# Mutating an antibody Fv against competence protein J (ComJ)

Target, ComJ: MNNKNIQTVDLLITHSQILLRSRDYDEKLSQWGKGNVSQGAVIHKDYVIFDPLPEDAFGANVNIKIENTFNLDENAQRCIVVPFFITDKNKLQVASATEKFDININVTNKTYSLYYEICEGDEIYYNFTLVPEKDTVTAKFLLDDPWGGKKDNPLKEGVF

Starting Fv, with heavy and light chains each numbered sequentially: VH: EVQLVESGGGLVQPGGSLRLSCAASGFDMIAFFIHWVRQSPGKGLEWVARIRPFNGQTRYADSVKGRFTISADTSKNTAYLQMNSLRAEDTAIYYCSRSEYYKDYVADYWGQGTLVTVSS VL: DIQMTQSPILLSASVGDRVTITCRASQDIQDFLAWYQQRTNGSPRLLIYSASKLQSGVPSRFSGSRSGTDFTLTISSLQPEDIADYYCQQDLEYPLTFGAGTKVEIK

Here is the predicted structure of the unmutated complex.
Amino acid sequence: MNNKNIQTVDLLITHSQILLRSRDYDEKLSQWGKGNVSQGAVIHKDYVIFDPLPEDAFGANVNIKIENTFNLDENAQRCIVVPFFITDKNKLQVASATEKFDININVTNKTYSLYYEICEGDEIYYNFTLVPEKDTVTAKFLLDDPWGGKKDNPLKEGVF
Amino acid sequence: EVQLVESGGGLVQPGGSLRLSCAASGFDMIAFFIHWVRQSPGKGLEWVARIRPFNGQTRYADSVKGRFTISADTSKNTAYLQMNSLRAEDTAIYYCSRSEYYKDYVADYWGQGTLVTVSS
Amino acid sequence: DIQMTQSPILLSASVGDRVTITCRASQDIQDFLAWYQQRTNGSPRLLIYSASKLQSGVPSRFSGSRSGTDFTLTISSLQPEDIADYYCQQDLEYPLTFGAGTKVEIK
Repeated sequence: MNNKNIQTVDLLITHSQILLRSRDYDEKLSQWGKGNVSQGAVIHKDYVIFDPLPEDAFGANVNIKIENTFNLDENAQRCIVVPFFITDKNKLQVASATEKFDININVTNKTYSLYYEICEGDEIYYNFTLVPEKDTVTAKFLLDDPWGGKKDNPLKEGVF
Repeated sequence: EVQLVESGGGLVQPGGSLRLSCAASGFDMIAFFIHWVRQSPGKGLEWVARIRPFNGQTRYADSVKGRFTISADTSKNTAYLQMNSLRAEDTAIYYCSRSEYYKDYVADYWGQGTLVTVSS
Repeated sequence: DIQMTQSPILLSASVGDRVTITCRASQDIQDFLAWYQQRTNGSPRLLIYSASKLQSGVPSRFSGSRSGTDFTLTISSLQPEDIADYYCQQDLEYPLTFGAGTKVEIK
């Protein structure tokens, strides 16, 4: 059993996407519709893609972590919560268009609330926080943000 | 079907200005990058600029920075290239193209091009 | 900037010949390489993306391959309608850059 609850990768963020998935890459799940572009996310059960927004070909630290409760990062500019299902914990991966990393953290549950944060400290960094799900969560923004996110506004699942 | 139609090319004196248009049909440009690429006998194909119509973010080739401005009007599904302080080396056929930005920057559709001639 | 060096500049071949055009990137670009065809008085047309993937509607006689920073466009059996200029383009990073082109003609 893996004893760590956090893994940080230096992800080369390319082509305006950061992906967290618990299954193999699937091109059909990686499609973006007009509505997805507007909300900054494509949300599937075990396969989620976020627009990084301050986009560039530069590397950024991406923190993937498990916590018992969610605590908003003091530097968070955007925060979205979505339901996330672990289909295969051995295929938990964070990726961009150009690279992927296997994530080996202490996953013990099938269902999580996933908190995605765009953070600006000295540099831009990203958090993916998995919190064990007691009750069903609906996808929503948790902050007002400069990109059109409004606290408590819902996000739509699937491609639209 | 997917089309891009450029217009606004013509003859202009050095130091002059010209505005190109790229009318898109068959797709909503808000979901794509829109590029301008030019072609001349001396320099071949040269990427000029691109815009992300969703949020207005732009990129420019060094050779045109400060002189050219790319913009988009999503309600008209039309992109523009404002070209100021034109030089003889800006003479080219100007193409509008689109690419997805969540996959790659490859131009899957191109317009027919519009000729810009900068000459005294 | 990533430079794309394309060869040959001119390629003369007979109908039915296997034709090979090469393109070398000045640095690692992974599979972020496209090939375009441009017929006389036409616009560029996408043939190959991601180094080796055939665009929809492009004849199967066209193929692409990669070895490190060297990329190859192959036409397995040249047809008269394949007379055109061919360009490679890297799409890893801005500025997007093109090879100088290869003119293919029938001898």

All structures here were modeled, and every effect on binding is a prediction rather than a measurement.

## Heavy Q57N/E100A/Y102F

Heavy Q57 grazed target L53 and E55, and heavy E100 had no steady contact. Heavy Y102 lay against target S16, W32 and D51, hydrogen-bonding to D51 and, through backbone, to Q17. Versus the parent sequence (the best design so far), this mutant was probably a far weaker binder. It could not be placed reliably, so the responsible mutation was unclear.

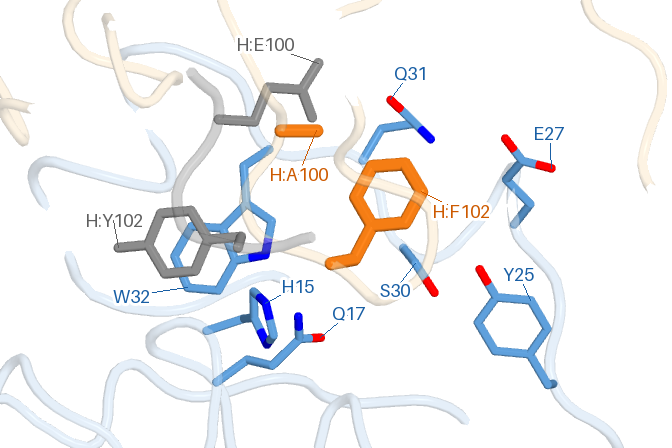
Heavy Y102F and E100A near target Q17, Q31 and W32, with old side chains gray, new ones orange and target residues blue. In every panel, a dashed line is a polar contact in that particular model; a bond that most other predictions lack is treated as absent in the text.

## Heavy Y102F

This mutation alone removed the hydroxyl from the ring beside target S16, W32 and D51. The predicted hold on the target loosened. F102 lay against target S30, Q31 and W32 without the former hydrogen bonds. Heavy Y101 gained contact with target W32, but heavy R59 lost its salt bridge to target D56. In this background, the hydroxyl may have anchored the loop.

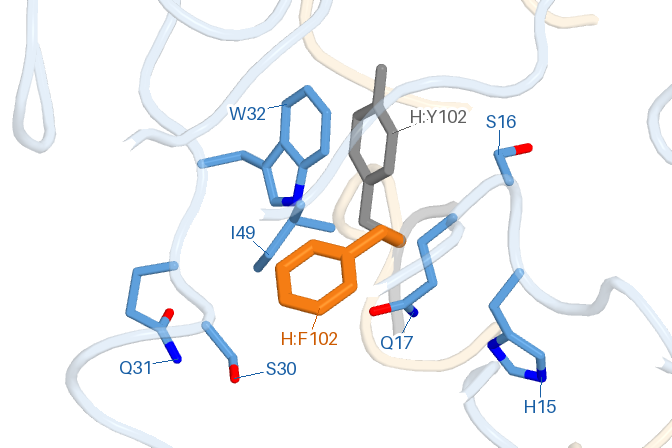
Heavy Y102F among target S16, Q17, S30, Q31 and W32.

## Heavy R59F and light F32W/D91Y

Heavy R59 formed a salt bridge with target D56. Light F32 rested on target H15, A97 and T98, while light D91 brushed H15. The mutant complex was likely much looser than that of the parent sequence. No dependable binding arrangement emerged. Losing a charge pair or crowding H15 with larger rings could each have contributed.

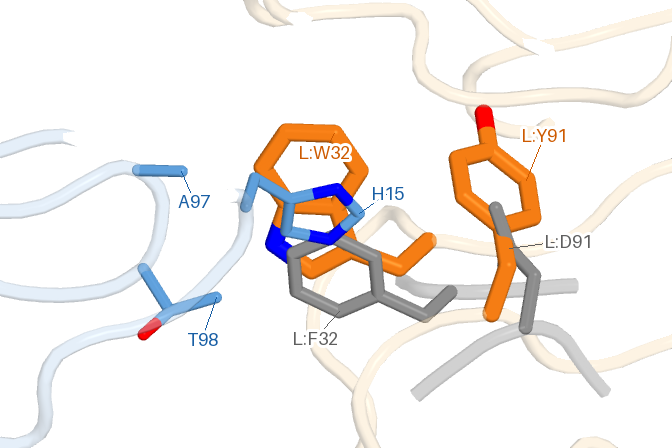
Light F32W and D91Y beside target H15, A97 and T98.

## Heavy R52K/Y102F and light L92F

Heavy R52 paired with target D51, heavy Y102 also bonded to D51, and light L92 touched target T98. Together the changes seemed to help predicted binding, and the mutant became the parent sequence.

K52 kept the salt bridge, F92 stayed on T98, and F102 rested on target Q31. Heavy CDR-H2 engaged further: F54 met target L53, while N55 and Q57 hydrogen-bonded to the backbone of target L53 and P54, respectively. Since Y102F alone had been unfavorable, one or both companions presumably compensated, perhaps by letting CDR-H2 settle closer.

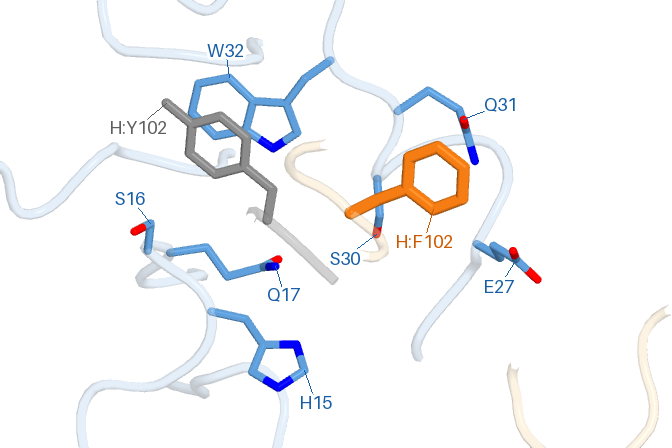
Heavy Y102F near target Q17, E27, S30, Q31 and W32.

## Heavy Q57R/T58S/S99A

Heavy Q57 bonded to the backbone of target P54 and lay against target E55. Heavy T58 and S99 made no lasting contact. Versus the parent sequence, this mutant was probably a much weaker binder, and its position was unresolved. Arginine might have suited the nearby acids in charge yet been too long for the backbone bond, though it was not tested alone.

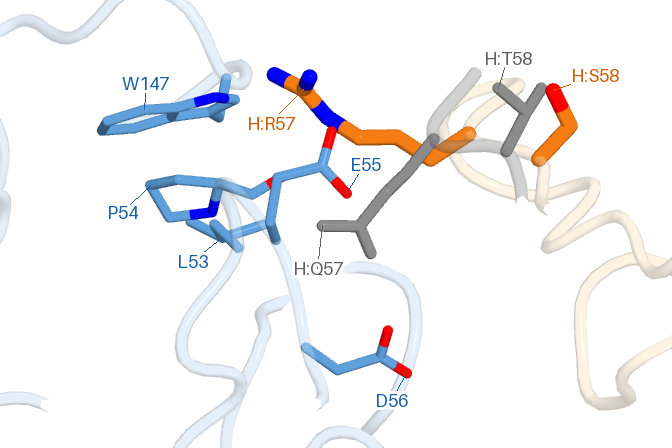
Heavy Q57R and T58S by target L53, P54, E55 and D56.

## Heavy Y105E

Heavy Y105 leaned on target H15 and hydrogen-bonded to its backbone. With glutamate, the modeled grip loosened. E105 still touched H15 but lacked the bond. Heavy K52 gained a hydrogen bond to target S16, while light F32 left H15 and heavy A31 left target K34. A charged side chain apparently supported the packing around H15 less well than the ring.

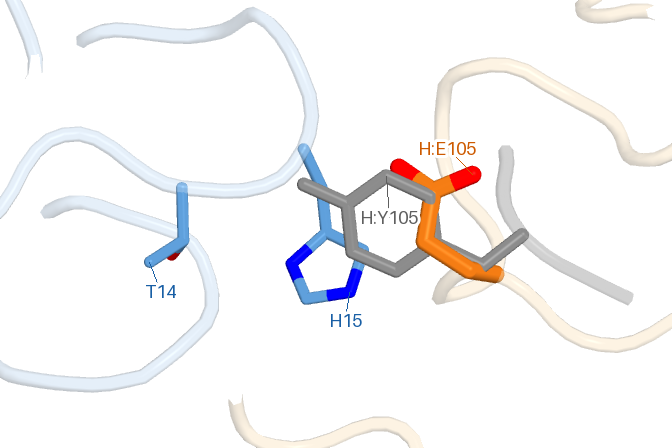
Heavy Y105E beside target T14 and H15.

## Heavy D28N/N55H and light F32W

Heavy D28 formed a salt bridge with target K34, heavy N55 bonded to the backbone of target L53, and light F32 covered target H15, A97 and T98. The resulting complex was likely far looser than with the parent sequence, and modeling did not settle on an arrangement. Neutralizing D28 removed the charge partner of K34, but the histidine or the bulkier tryptophan could also have been responsible.

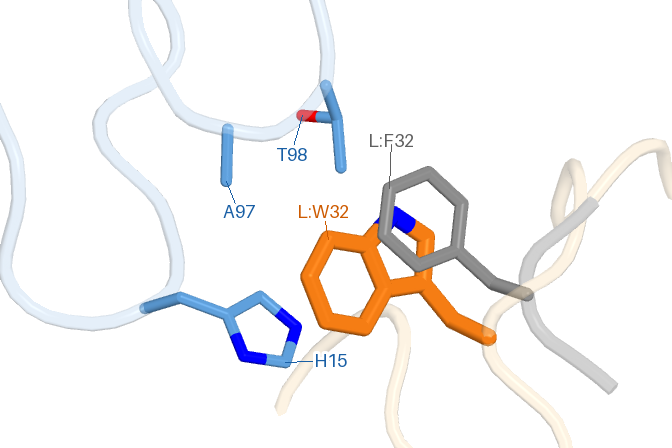
Light F32W against target H15, A97 and T98.

## Heavy Y105N

A small amide replaced the tyrosine that lay on target H15 and bonded to its backbone. The change seemed to hurt predicted binding. N105 hydrogen-bonded to H15, but CDR-H2 shifted: heavy F54 and N55 lost target L53, and heavy Q57 moved its backbone bond from target P54 to L53. Removing the ring may have altered how the whole Fv sat.

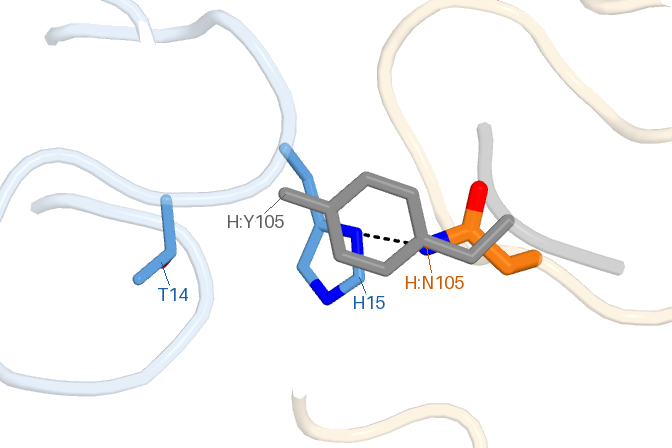
Heavy Y105N next to target T14 and H15.

## Heavy S99A/Y105N and light E93G

Neither heavy S99 nor light E93 had a steady target contact, while heavy Y105 still engaged target H15. Versus the parent sequence, this mutant was probably the stronger binder, and it was carried forward.

A99 and G93 stayed clear of the target, and N105 only skimmed H15. Heavy Q57 gained a bond to the backbone of target L53, heavy F102 reached target S30, and light Y49 bonded to target E27. Heavy Q57 left target E55, and light D91 lost a backbone bond to H15. Because Y105N alone had been unfavorable, its companions probably acted indirectly, perhaps through loop shape or by removing negative charge near an acidic target.

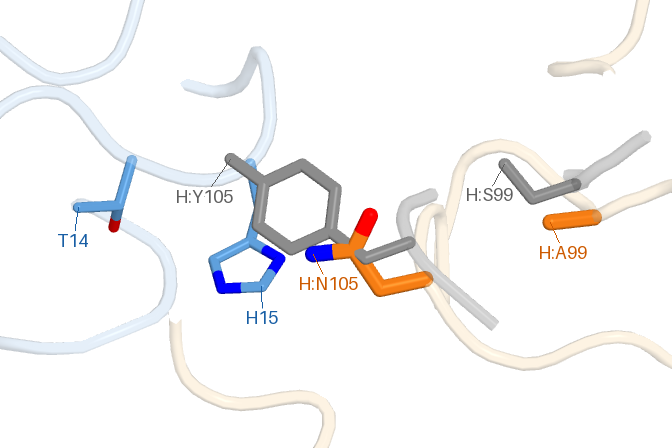
Heavy Y105N and S99A with target T14 and H15.

## Heavy N55D

Heavy N55 now only brushed target L53. With aspartate, the predicted hold loosened greatly. D55 still skimmed L53, but heavy R50 and R59 lost their salt bridges to target D56, and light F32 left target H15. New hydrogen bonds to H15 and contact between heavy Q57 and target E55 did not compensate. The added charge was plausibly repelled by the acidic loop carrying target D51, E55 and D56.

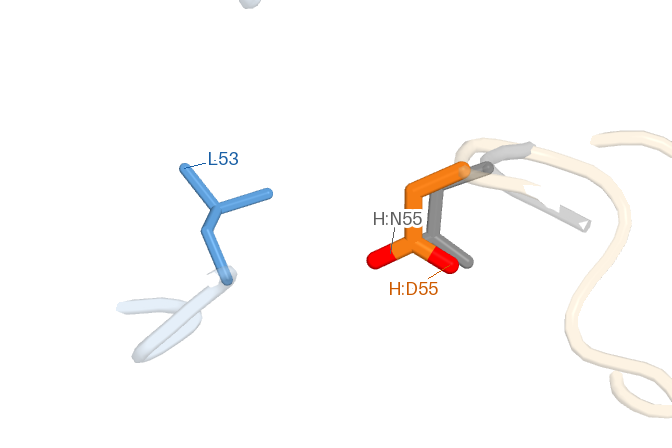
Heavy N55D beside target L53.

## Heavy F102Y

Heavy F102 rested against target E27, S30 and Q31, and this mutation restored its original hydroxyl. The complex was likely much looser than with the parent sequence. Y102 touched S30 and Q31 but not E27, and did not recover its early hydrogen bonds. Around target H15, heavy N105 gained contact and light D91 gained a backbone bond, while light F92 lost one. The hydroxyl seemed useful only in the starting arrangement, where it could reach target D51.

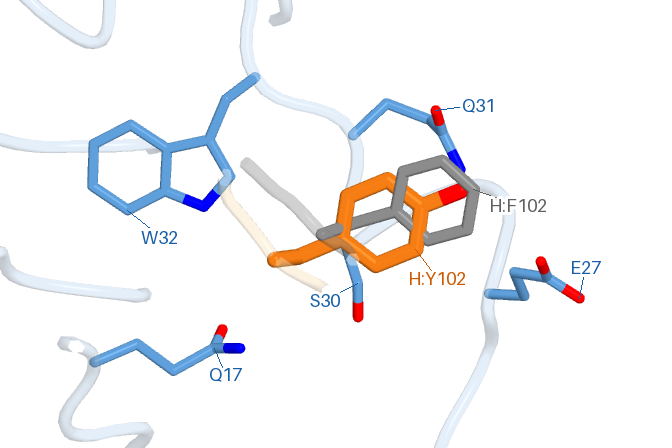
Heavy F102Y near target E27, S30 and Q31.

## Heavy A31K/N105L and light F32Y

Heavy A31 touched target K34, heavy N105 skimmed target H15, and light F32 lay on target H15, A97 and T98. These changes seemed to hurt predicted binding badly, leaving no trustworthy model of the complex. A lysine facing K34 could have been repelled, although the two mutations near H15 were equally untested on their own.

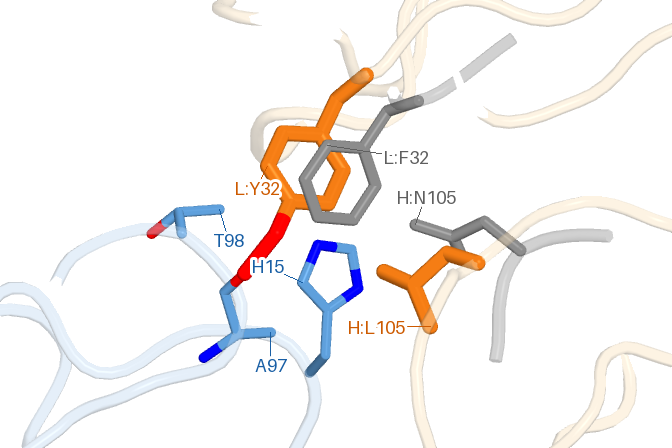
Light F32Y and heavy N105L around target H15, A97 and T98.

## Heavy D104P

Heavy D104 touched target H15 and hydrogen-bonded to it. Versus the parent sequence, the proline mutant was probably the stronger binder, and it took over that role. P104 kept the contact without the bond. Heavy F33 met target S16 and light D91 regained its backbone bond to H15, while light Y49 lost packing against target E27. Proline may have stiffened CDR-H3 in a suitable shape while offering H15 a nonpolar surface and removing another negative charge.

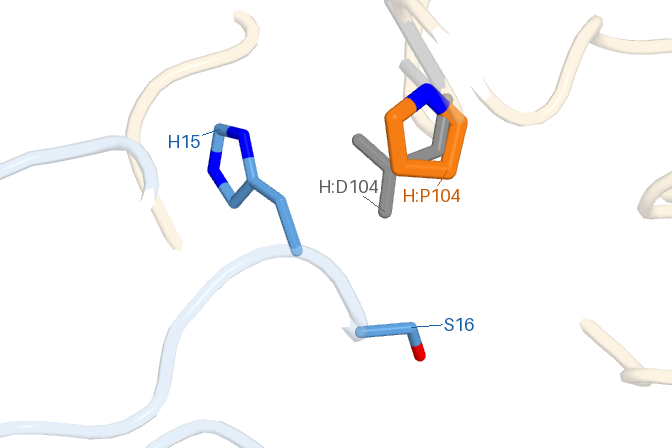
Heavy D104P beside target H15 and S16.

## Heavy R59M/Y101R/P104Q

Heavy R59 paired with target D56, heavy Y101 lay against target W32 and V37, and heavy P104 touched target H15. The predicted hold loosened sharply, and the mutant found no reliable placement. It had given up a salt bridge, a ring on a hydrophobic patch and the proline's rigidity at once, so their costs could not be separated.

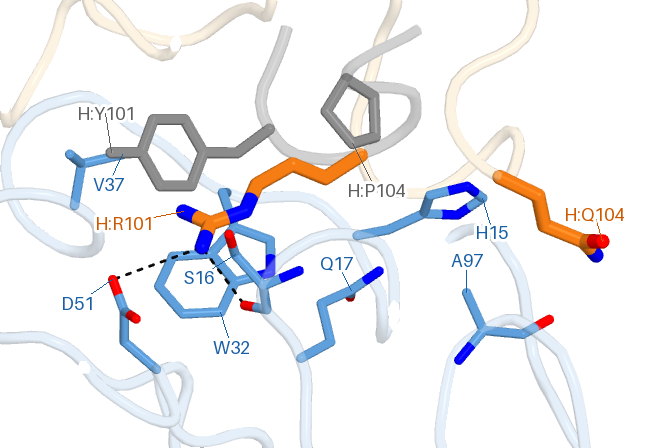
Heavy Y101R and P104Q near target H15, W32 and V37.

## Heavy D28E/E100H/Y101S

Heavy D28 paired with target K34, heavy E100 grazed target Q31, and heavy Y101 covered target W32 and V37. This complex was likely far looser than with the parent sequence, and its geometry remained uncertain. D28E preserved the charge, whereas serine was probably too small to cover the hydrophobic patch. That made Y101S a plausible but unconfirmed cause.

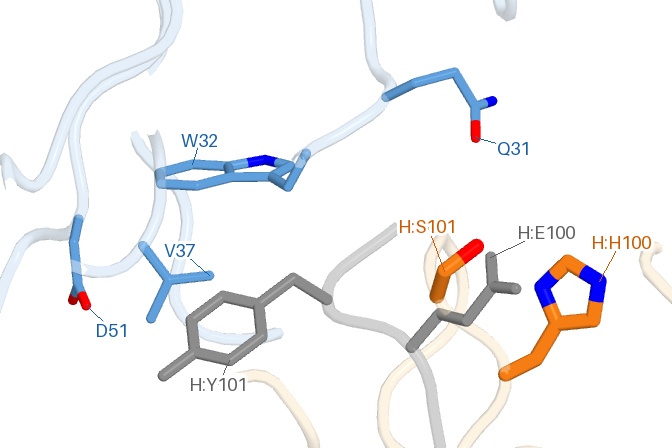
Heavy Y101S and E100H, overlaid on the parent pose, near target Q31, W32 and V37.

## Heavy F33E/F102L and light Q30F

Heavy F33 touched target S16, heavy F102 rested on target E27, S30 and Q31, and light Q30 bonded to the backbone of target T98. The changes seemed to hurt predicted binding severely, and no arrangement was convincing. Losing the heavy-chain rings, adding an acid or removing the light-chain amide could each have mattered.

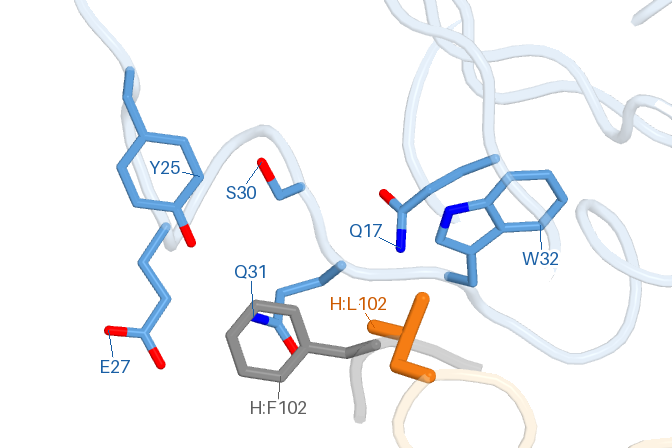
Heavy F102L among target E27, S30, Q31 and W32.

## What ComJ wants from a binder

The best design carried heavy R52K/S99A/Y102F/D104P/Y105N and light L92F/E93G. It was predicted to bind far better than the starting Fv, with a confidently modeled interface.

Final Fv: VH: EVQLVESGGGLVQPGGSLRLSCAASGFDMIAFFIHWVRQSPGKGLEWVARIKPFNGQTRYADSVKGRFTISADTSKNTAYLQMNSLRAEDTAIYYCSRAEYFKPNVADYWGQGTLVTVSS VL: DIQMTQSPILLSASVGDRVTITCRASQDIQDFLAWYQQRTNGSPRLLIYSASKLQSGVPSRFSGSRSGTDFTLTISSLQPEDIADYYCQQDFGYPLTFGAGTKVEIK

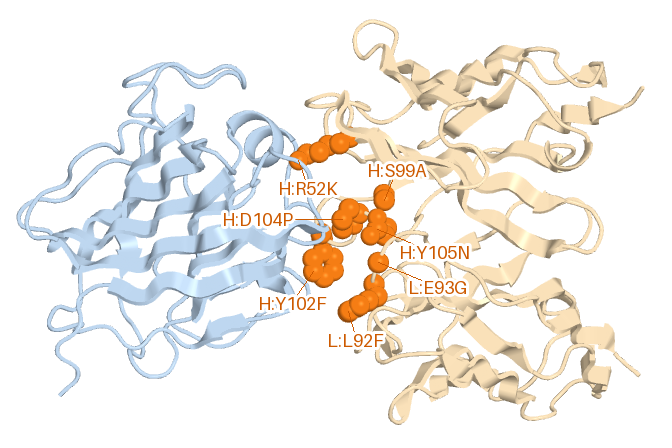
The final complex, with ComJ pale blue, the Fv pale orange and the mutated side chains as orange spheres.

The predictions favored complementary charges. Heavy R50 and R59 paired with target D56, heavy K52 with target D51, light K53 with target E27, and heavy D28 with target K34. Neutral amides at heavy N55 and Q57 bonded to the backbone of target L53 and P54, and light Q30 did likewise at target T98.

They also favored aromatic cover: heavy F54 on target V37, S38 and L53, heavy Y101 on W32 and V37, heavy F102 on E27, S30 and Q31, and heavy F33 on S16. Target H15 was surrounded by heavy P104, light F32 and backbone bonds from light D91 and F92, with both light-chain phenylalanines also touching target T98.

The clearest things to avoid were an acid at heavy 55 and, in the later background, tyrosine at heavy 102. Mutants that enlarged light F32 or replaced heavy R59 or Y101 also fared badly, but always alongside other mutations. Finally, heavy Y102F and Y105N each weakened predicted binding alone yet belonged to improved combinations, so the preferred side chain depended on the rest of the Fv.